Designing a minibinder against a Brevibacillus LysR substrate-binding domain

The target is the substrate-binding domain of a LysR-type protein from Brevibacillus. The site comprises an exposed strand and the helices beside it.

Target sequence: MPHGLHNLGGITYKSLWIQPYSIILPEDHPLADQTDLSIAQLAQEPFVMLEREESPQGYDYVLSLCAKHGFSPRIVSQASRTDAVLMIVDAGIGITILSHHLLLYASPSLRFIDIQDEEHQVDIVASWKTANENPSVPLFIQEVETALQRLESRQP

Starting binder, 68 residues: SDPDIILTLRFRGGRLRAADAEVDEMVEEVKEIVEEFNDNGFPVTFSISESDDEDEDETEIRISIYFN

Modelled complex:
């Protein structure tokens, strides 16, 4: 899928890399093996959350996502650090929703199921003046895209 | 002086130590590209800035690229 290219206010923007948010649960969780896990299926699950003060947008996004699918999450535990949240999920206390990139150091006993929604991402965006005709601009951007593909291929 | 390219890396939902390592790896890849351009006779410089937006729960790294 080619990344989006936008022109606004004399600046061209190109999204080079987008990583989704993921549902994160223990690999032995009953939902971990489902191919098309929907958010609505999480309605009865206990949630472990990063404290809102640490991630107001991420916290509010999870509440919004759940509300959009007909429920409020039952929050059973909170932590002030993302790695602590992952450890509590690994202990079987509940599930969470956090960025996919956390897979890199998460316990191998955790299952990440990507949410197909462009609103919750780690973004890399390139921007330049639309009037800039220096041919080094597209060449540099292509090299960045190639480098990002190499990094993507190394993720589990 | 305005940069020719700005690369903006945005991380929402907080950062972890491993995410910092991934960010460092991405930044190193950009530095290698800059070196390759210079080695092939295309003068390039860059600067990097980082900001944490506590109100938006976001960490942002901007890499500004200058073709000289």
């Amino acid at each position: 899928m080619p990344h989006g290219l936008h022109n606004l206010g004399g600046i061209t923007y190109k999204s080079l890399w987008i990583q989704p948010y993921s549902i994160i649960l223990p690999e032995d969780h009953p939902l971990a093996d489902q191919t098309d896990l929907s958010i609505a299926q999480l309605a009865q699950e206990p949630f472990v959350m990063l404290e809102r003060e640490e991630s107001p947008q991420g916290y509010d996004y999870v509440l919004s996502l759940c509300a959009k699918h007909g429920f409020s999450p039952r929050i059973v535990s909170q932590a002030s650090r993302t790695d602590a949240v992952l450890m509590i999920v690994d202990a079987g206390i509940g599930i969470t929703i956090l960025s996919h990139h956390l897979l890199l150091y998460a316990s191998p006993s955790l299952r990440f199921i990507d949410i197909q929604d462009e609103e919750h991402q780690v973004d890399i965006v390139a921007s330049w003046k639309t009037a800039n005709e220096n041919p080094s601009v597209p060449l540099f951007i292509q090299e960045v895209e190639t480098a990002l593909q190499r990094l993507e291929s190394r993720q589990p | 002086s305005d940069p020719d390219i700005i690369l903006t890396l945005r991380f929402r939902g907080g950062r972890l130590r491993a995410a910092d390592a991934e960010v460092d790896e991405m930044v190193e890849e950009v530095k290698e590209i800059v070196e390759e351009f210079n080695d092939n006779g295309f003068p390039v410089t860059f600067s990097i800035s980082e900001s944490d937006d506590e109100d938006e729960d976001e960490t942002e790294i901007r890499i500004s690229i200058y073709f000289n």

The binder's first strand pairs with target D123 through S127, while its helix runs from target Y105 across to L151 and F140. All structures and binding changes here are predicted by computation, and none has been observed experimentally. Each design makes changes to the binder and is compared with the best design so far.

With A18D+A21R, predicted affinity is essentially unchanged. Binder A18 rests against target Y105, whereas the aspartate finds no stable partner and R21 only grazes that ring. The starting binder is kept.

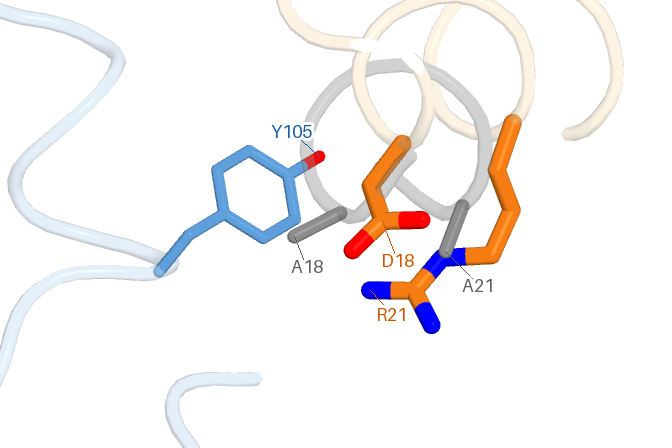
A18D+A21R beside target Y105, with old side chains in gray, new ones in orange and target residues in blue. Here and below, any dashes link polar atoms that lie close in one sampled model; the text follows the consensus of the predictions, so the two can differ.

E22L+V34A has a positive predicted effect. In the binder's helix, leucine gives up the glutamate's contacts with target L104 and Q155, keeps H101 and reaches W17. A nonpolar side chain probably suits these aromatic neighbors, although A34, which nearly loses touch with target F140, may also contribute. This becomes the best design so far.

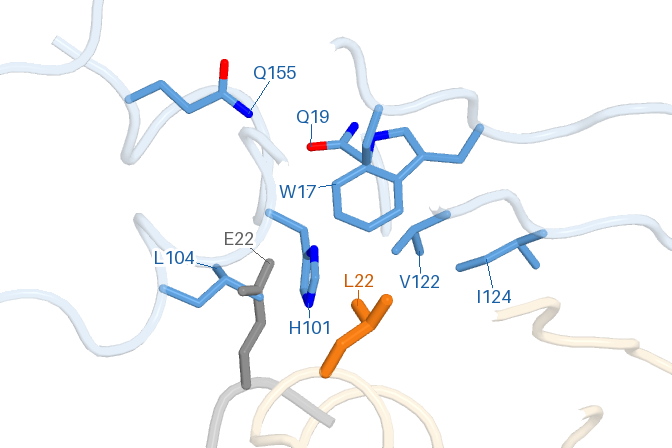
E22L among target W17, H101, L104 and Q155.

I6Y+R10K leaves predicted affinity about level and is not kept. Both strand positions retain their backbone hydrogen bonds, to target S127 and D123 respectively. Lysine loses the arginine's salt bridge to D123, suggesting that backbone pairing matters more here.

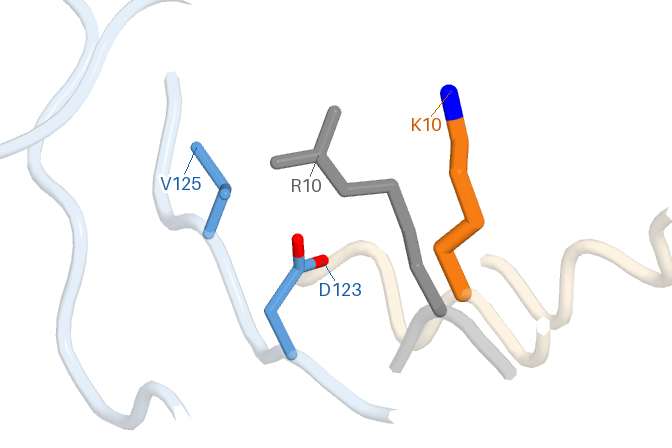
R10K next to target D123 and V125.

For L9K+F11K+E25D+E36D, predicted affinity is much lower, and the binder shifts. K9 sets a charge against target V122 and I124, K11 abandons the phenylalanine's contact with V122, and D25 loses the salt bridge to target R154. Charging this hydrophobic strand face is a likely cost, which moving binder residue 36 away from the like charge of target E143 does not offset.

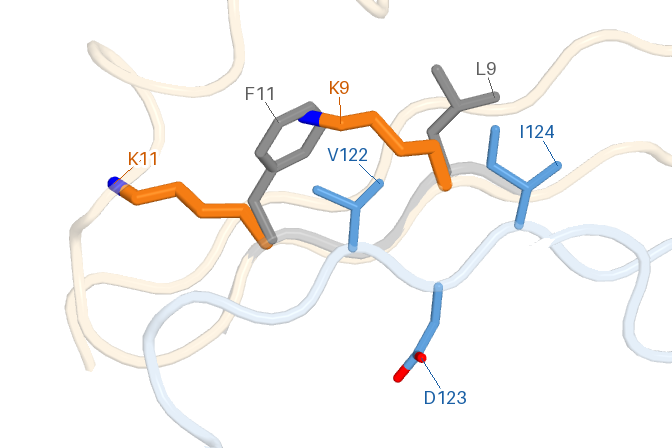
L9K+F11K near target V122, D123 and I124, with the old binder overlaid on the new pose.

The predicted effect of D20N+I33Q+F37I+D57E is strongly negative. Binder I33 sits against target F140, E143 and V144, but polar glutamine only skims this helix. Isoleucine at 37 keeps target F140 while losing S136 and L139, and N20 loses a hydrogen bond to target H101. Poorer coverage of the hydrophobic patch may explain much of the drop.

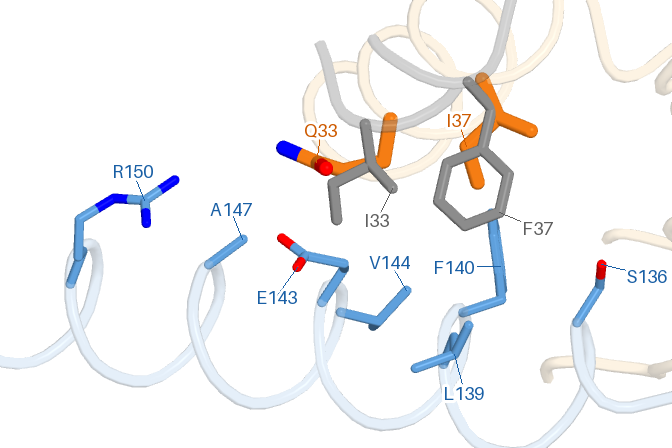
I33Q+F37I facing target L139, F140, E143 and V144.

L22P+I33A gives lower predicted affinity. Proline leaves target W17 and H101 for L151 and may distort the binder's helix. Alanine at 33 still meets target E143 but no longer reaches F140 or V144.

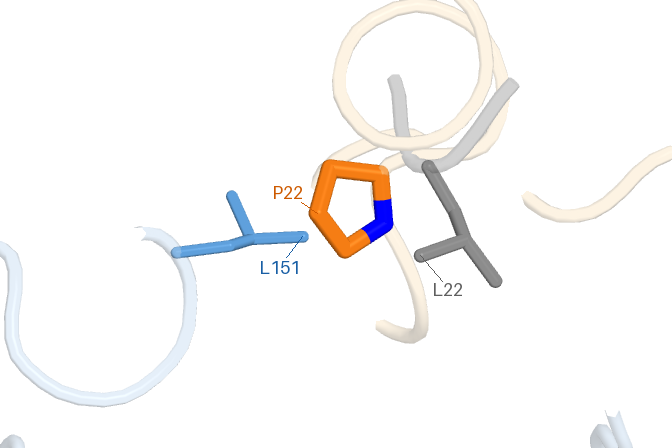
L22P near target L151, with the old binder superimposed on the new pose.

Predicted affinity is lower with I6T+L7Y+D20T+F37L. Strand pairing survives at binder position 6, and Y7 adds contacts with target L16 and F140. However, T20 lacks the hydrogen bond to target H101, and L37 lets go of target S136 and L139. These losses may outweigh the gains, or tyrosine may fit poorly.

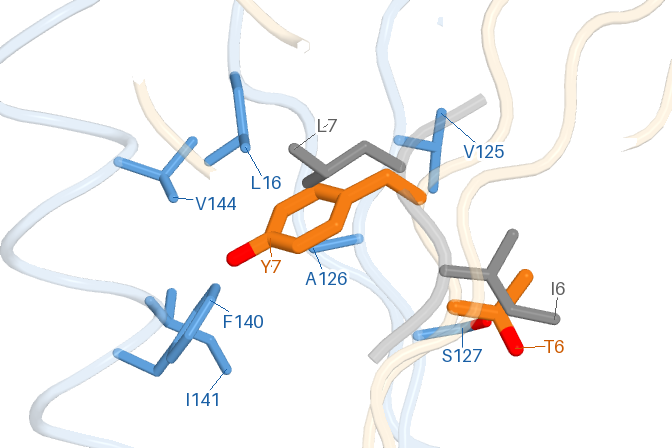
I6T+L7Y with target L16, A126, S127, F140 and V144.

E25H+M26S has a negative predicted effect. Histidine stays on target L151 without the salt bridge to R154. Binder M26 lies against target I124 and L148, which the small, polar serine hardly reaches, probably leaving a gap.

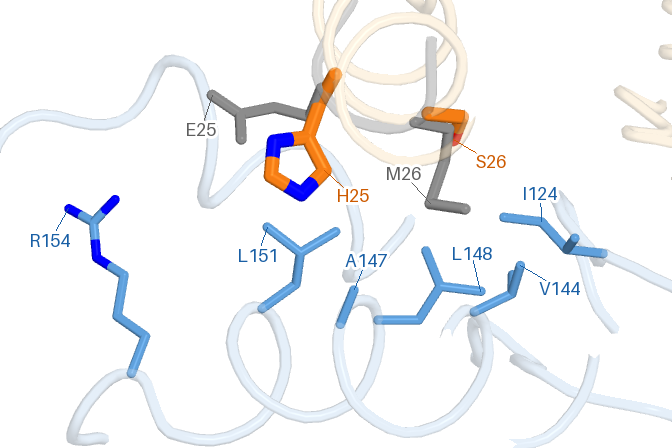
E25H+M26S near target I124, L148, L151 and R154.

With I5V+E29K+I33M+F67Y, predicted affinity is lower. Binder V5 falls short of target I141, and K29 replaces a salt bridge to target R150 with a like charge. M33 keeps the isoleucine's partners. Y67 hydrogen-bonds to the backbone of target S136, but both it and binder F37 lose F140. The cost could lie with any of these.

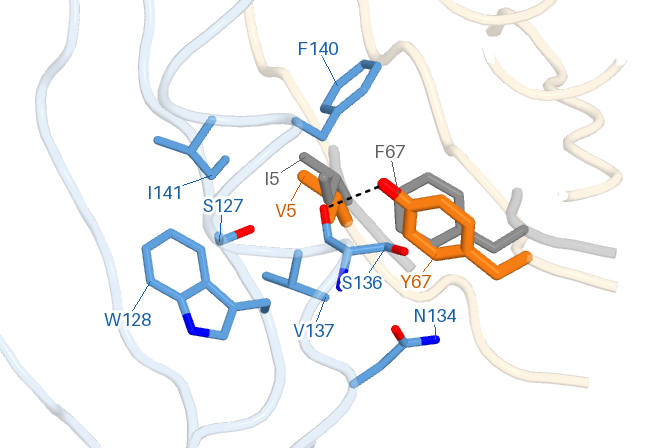
F67Y+I5V beside target S136, V137, F140 and I141.

D4N+F37W+F42Y+F67Y makes little predicted difference and is set aside. Tryptophan preserves binder position 37's contacts and adds a hydrogen bond to target E143. That may balance N4 losing its hydrogen bond to target N132 and Y67 withdrawing from target V137 and F140. Binder Y42 makes no lasting contact.

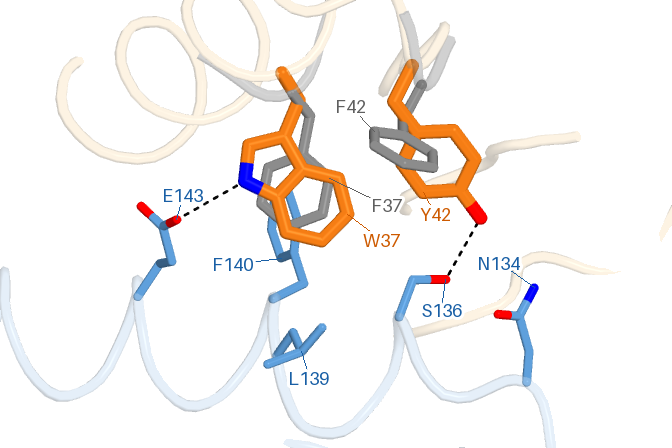
F37W+F42Y near target S136, L139, F140 and E143.

The predicted effect of F11P+E25V is negative. Proline loses target V122 and likely disturbs the strand, since binder L9 and R10 also lose side-chain contacts. Valine keeps target L151 but cannot form a salt bridge with R154.

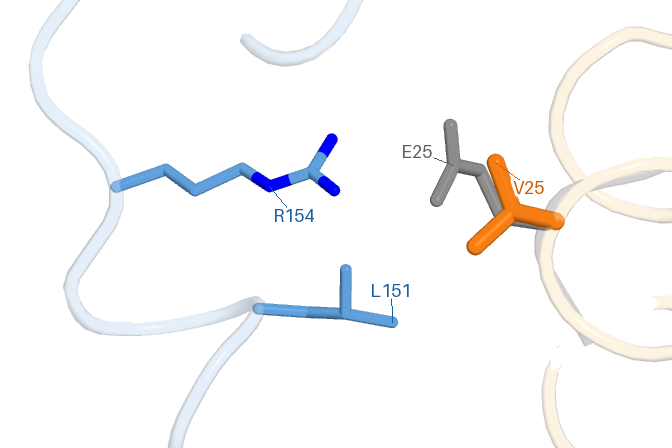
E25V beside target L151 and R154.

L9K+I33V+E56V+I65K yields lower predicted affinity, with a shifted pose. Binder V33 retains the isoleucine's partners, but K9 comes away from target I124, K65 from target F140, and V56 from target Q57. The lysines are plausible causes, as both replace hydrophobic contacts.

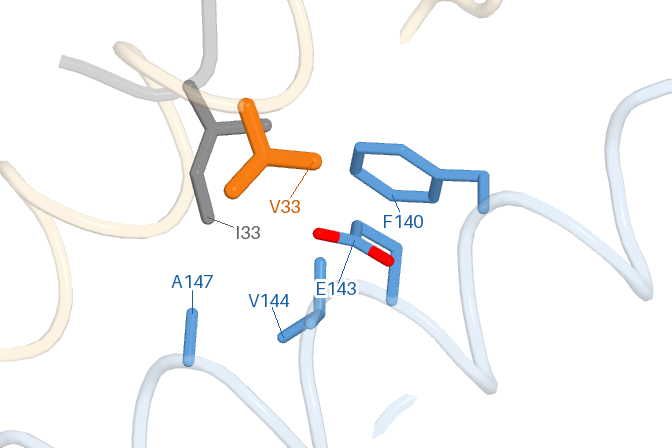
I33V against target F140, E143, V144 and A147.

For L22F+E25A, predicted affinity is lower. Phenylalanine keeps target W17 and trades H101 for L104, I124 and a backbone hydrogen bond with Y105. Alanine loses the salt bridge to target R154 and most of its contact with L151. Trimming position 25 may therefore mask any benefit from the ring.

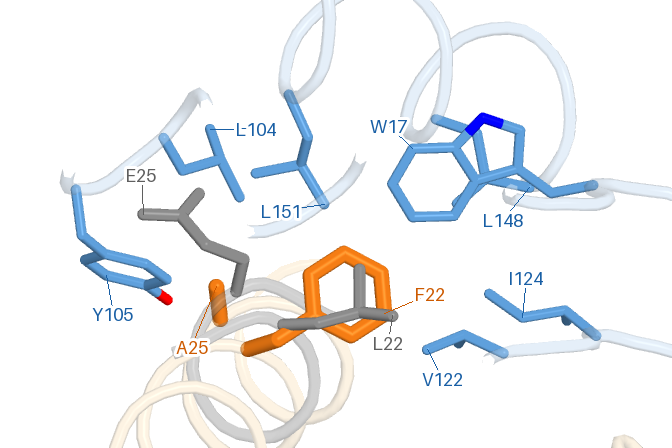
L22F+E25A among target W17, L104, Y105, I124 and L151.

A21R+L22W has a positive predicted effect. Tryptophan keeps both of the leucine's partners, target W17 and H101, and extends to V122 and I124, apparently filling the space more completely. R21 lies against target Y105, and both new residues make backbone hydrogen bonds with it. Because A21R was earlier part of a neutral pair, tryptophan is the likelier contributor. This is now the best design so far.

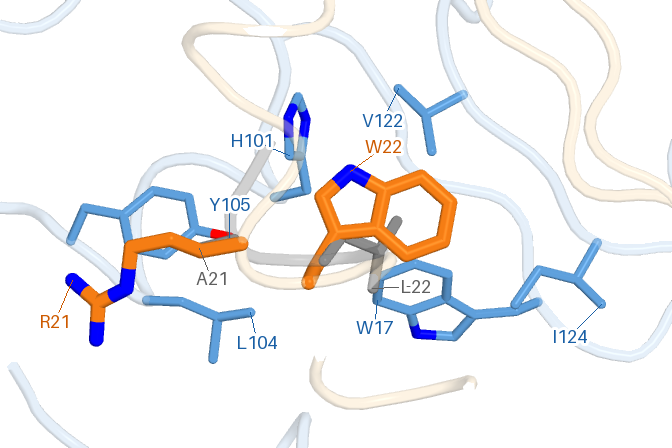
L22W+A21R with target W17, H101, Y105, V122 and I124.

Predicted affinity is higher with G14I+A18D+E25R+M26I, and all these changes are carried forward. Binder I14 adds packing on target Q121. D18, which had no partner when tried before, now hydrogen-bonds to target T82 and H101. R25 gives up the salt bridge to target R154 but lays its long side chain across L104, Y105 and L151. I26 keeps target I124 and exchanges L148 for W17. The gain probably reflects broader packing and the new hydrogen bonds together.

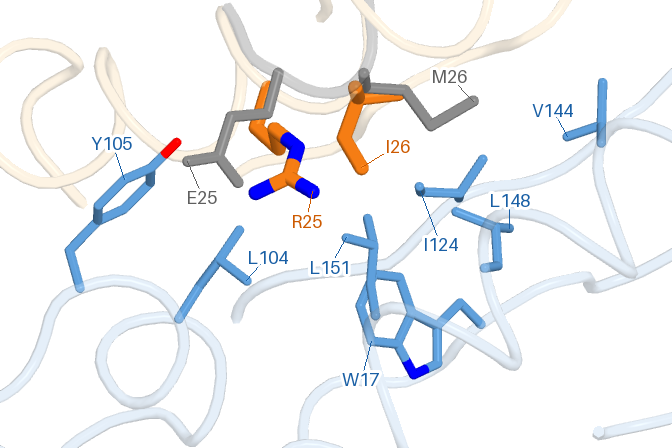
E25R+M26I among target W17, L104, Y105, I124 and L151.

L7V+F11L shows no appreciable predicted effect and is not adopted. Leucine maintains binder position 11's contact with target V122. The shorter V7 loses target V144 and only brushes A126, which seems tolerable.

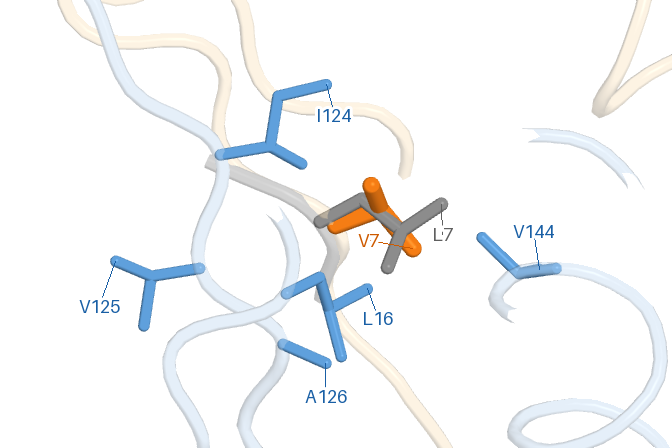
L7V near target I124, A126 and V144.

The best design overall is the one produced by G14I+A18D+E25R+M26I. It differs from the start by G14I+A18D+A21R+E22W+E25R+M26I+V34A, its predicted affinity is much higher, and its modelled interface is confident.

Final binder: SDPDIILTLRFRGIRLRDADRWVDRIVEEVKEIAEEFNDNGFPVTFSISESDDEDEDETEIRISIYFN

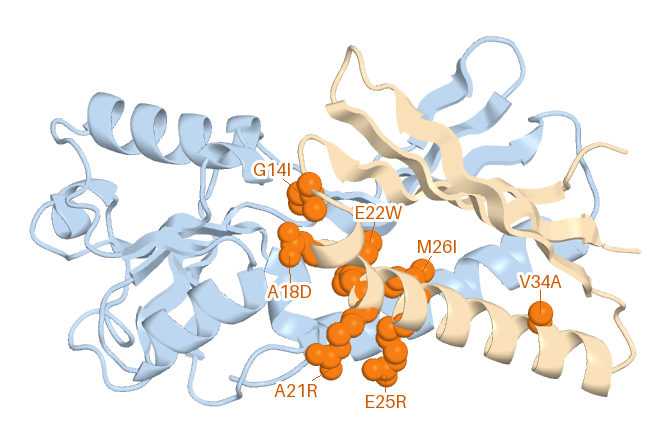
The final complex, with the target in pale blue, the binder in pale orange and side chains that differ from the start as orange spheres.

Since changes always came in groups, preferences at single positions are inferences. The predictions favor a binder strand paired through its backbone with target Q121 to S127, with leucine at 9 and phenylalanine or leucine at 11 covering target I124 and V122. Binder positions 6, 7 and 10 appear more forgiving.

In the binder's helix, they favor tryptophan at 22 between target W17, H101 and I124, with a hydrophobic residue at 26. Position 25 does best with a long side chain, either glutamate pairing with target R154 or arginine spanning Y105 and L151. Aspartate at 18 can hydrogen-bond to target T82 in this setting. Around target F140, the predictions favor isoleucine at 33, a large aromatic at 37 and a nonpolar residue at 65. They argue against lysine on these hydrophobic faces, proline at 11 or 22, and small or polar replacements at 26 and 33.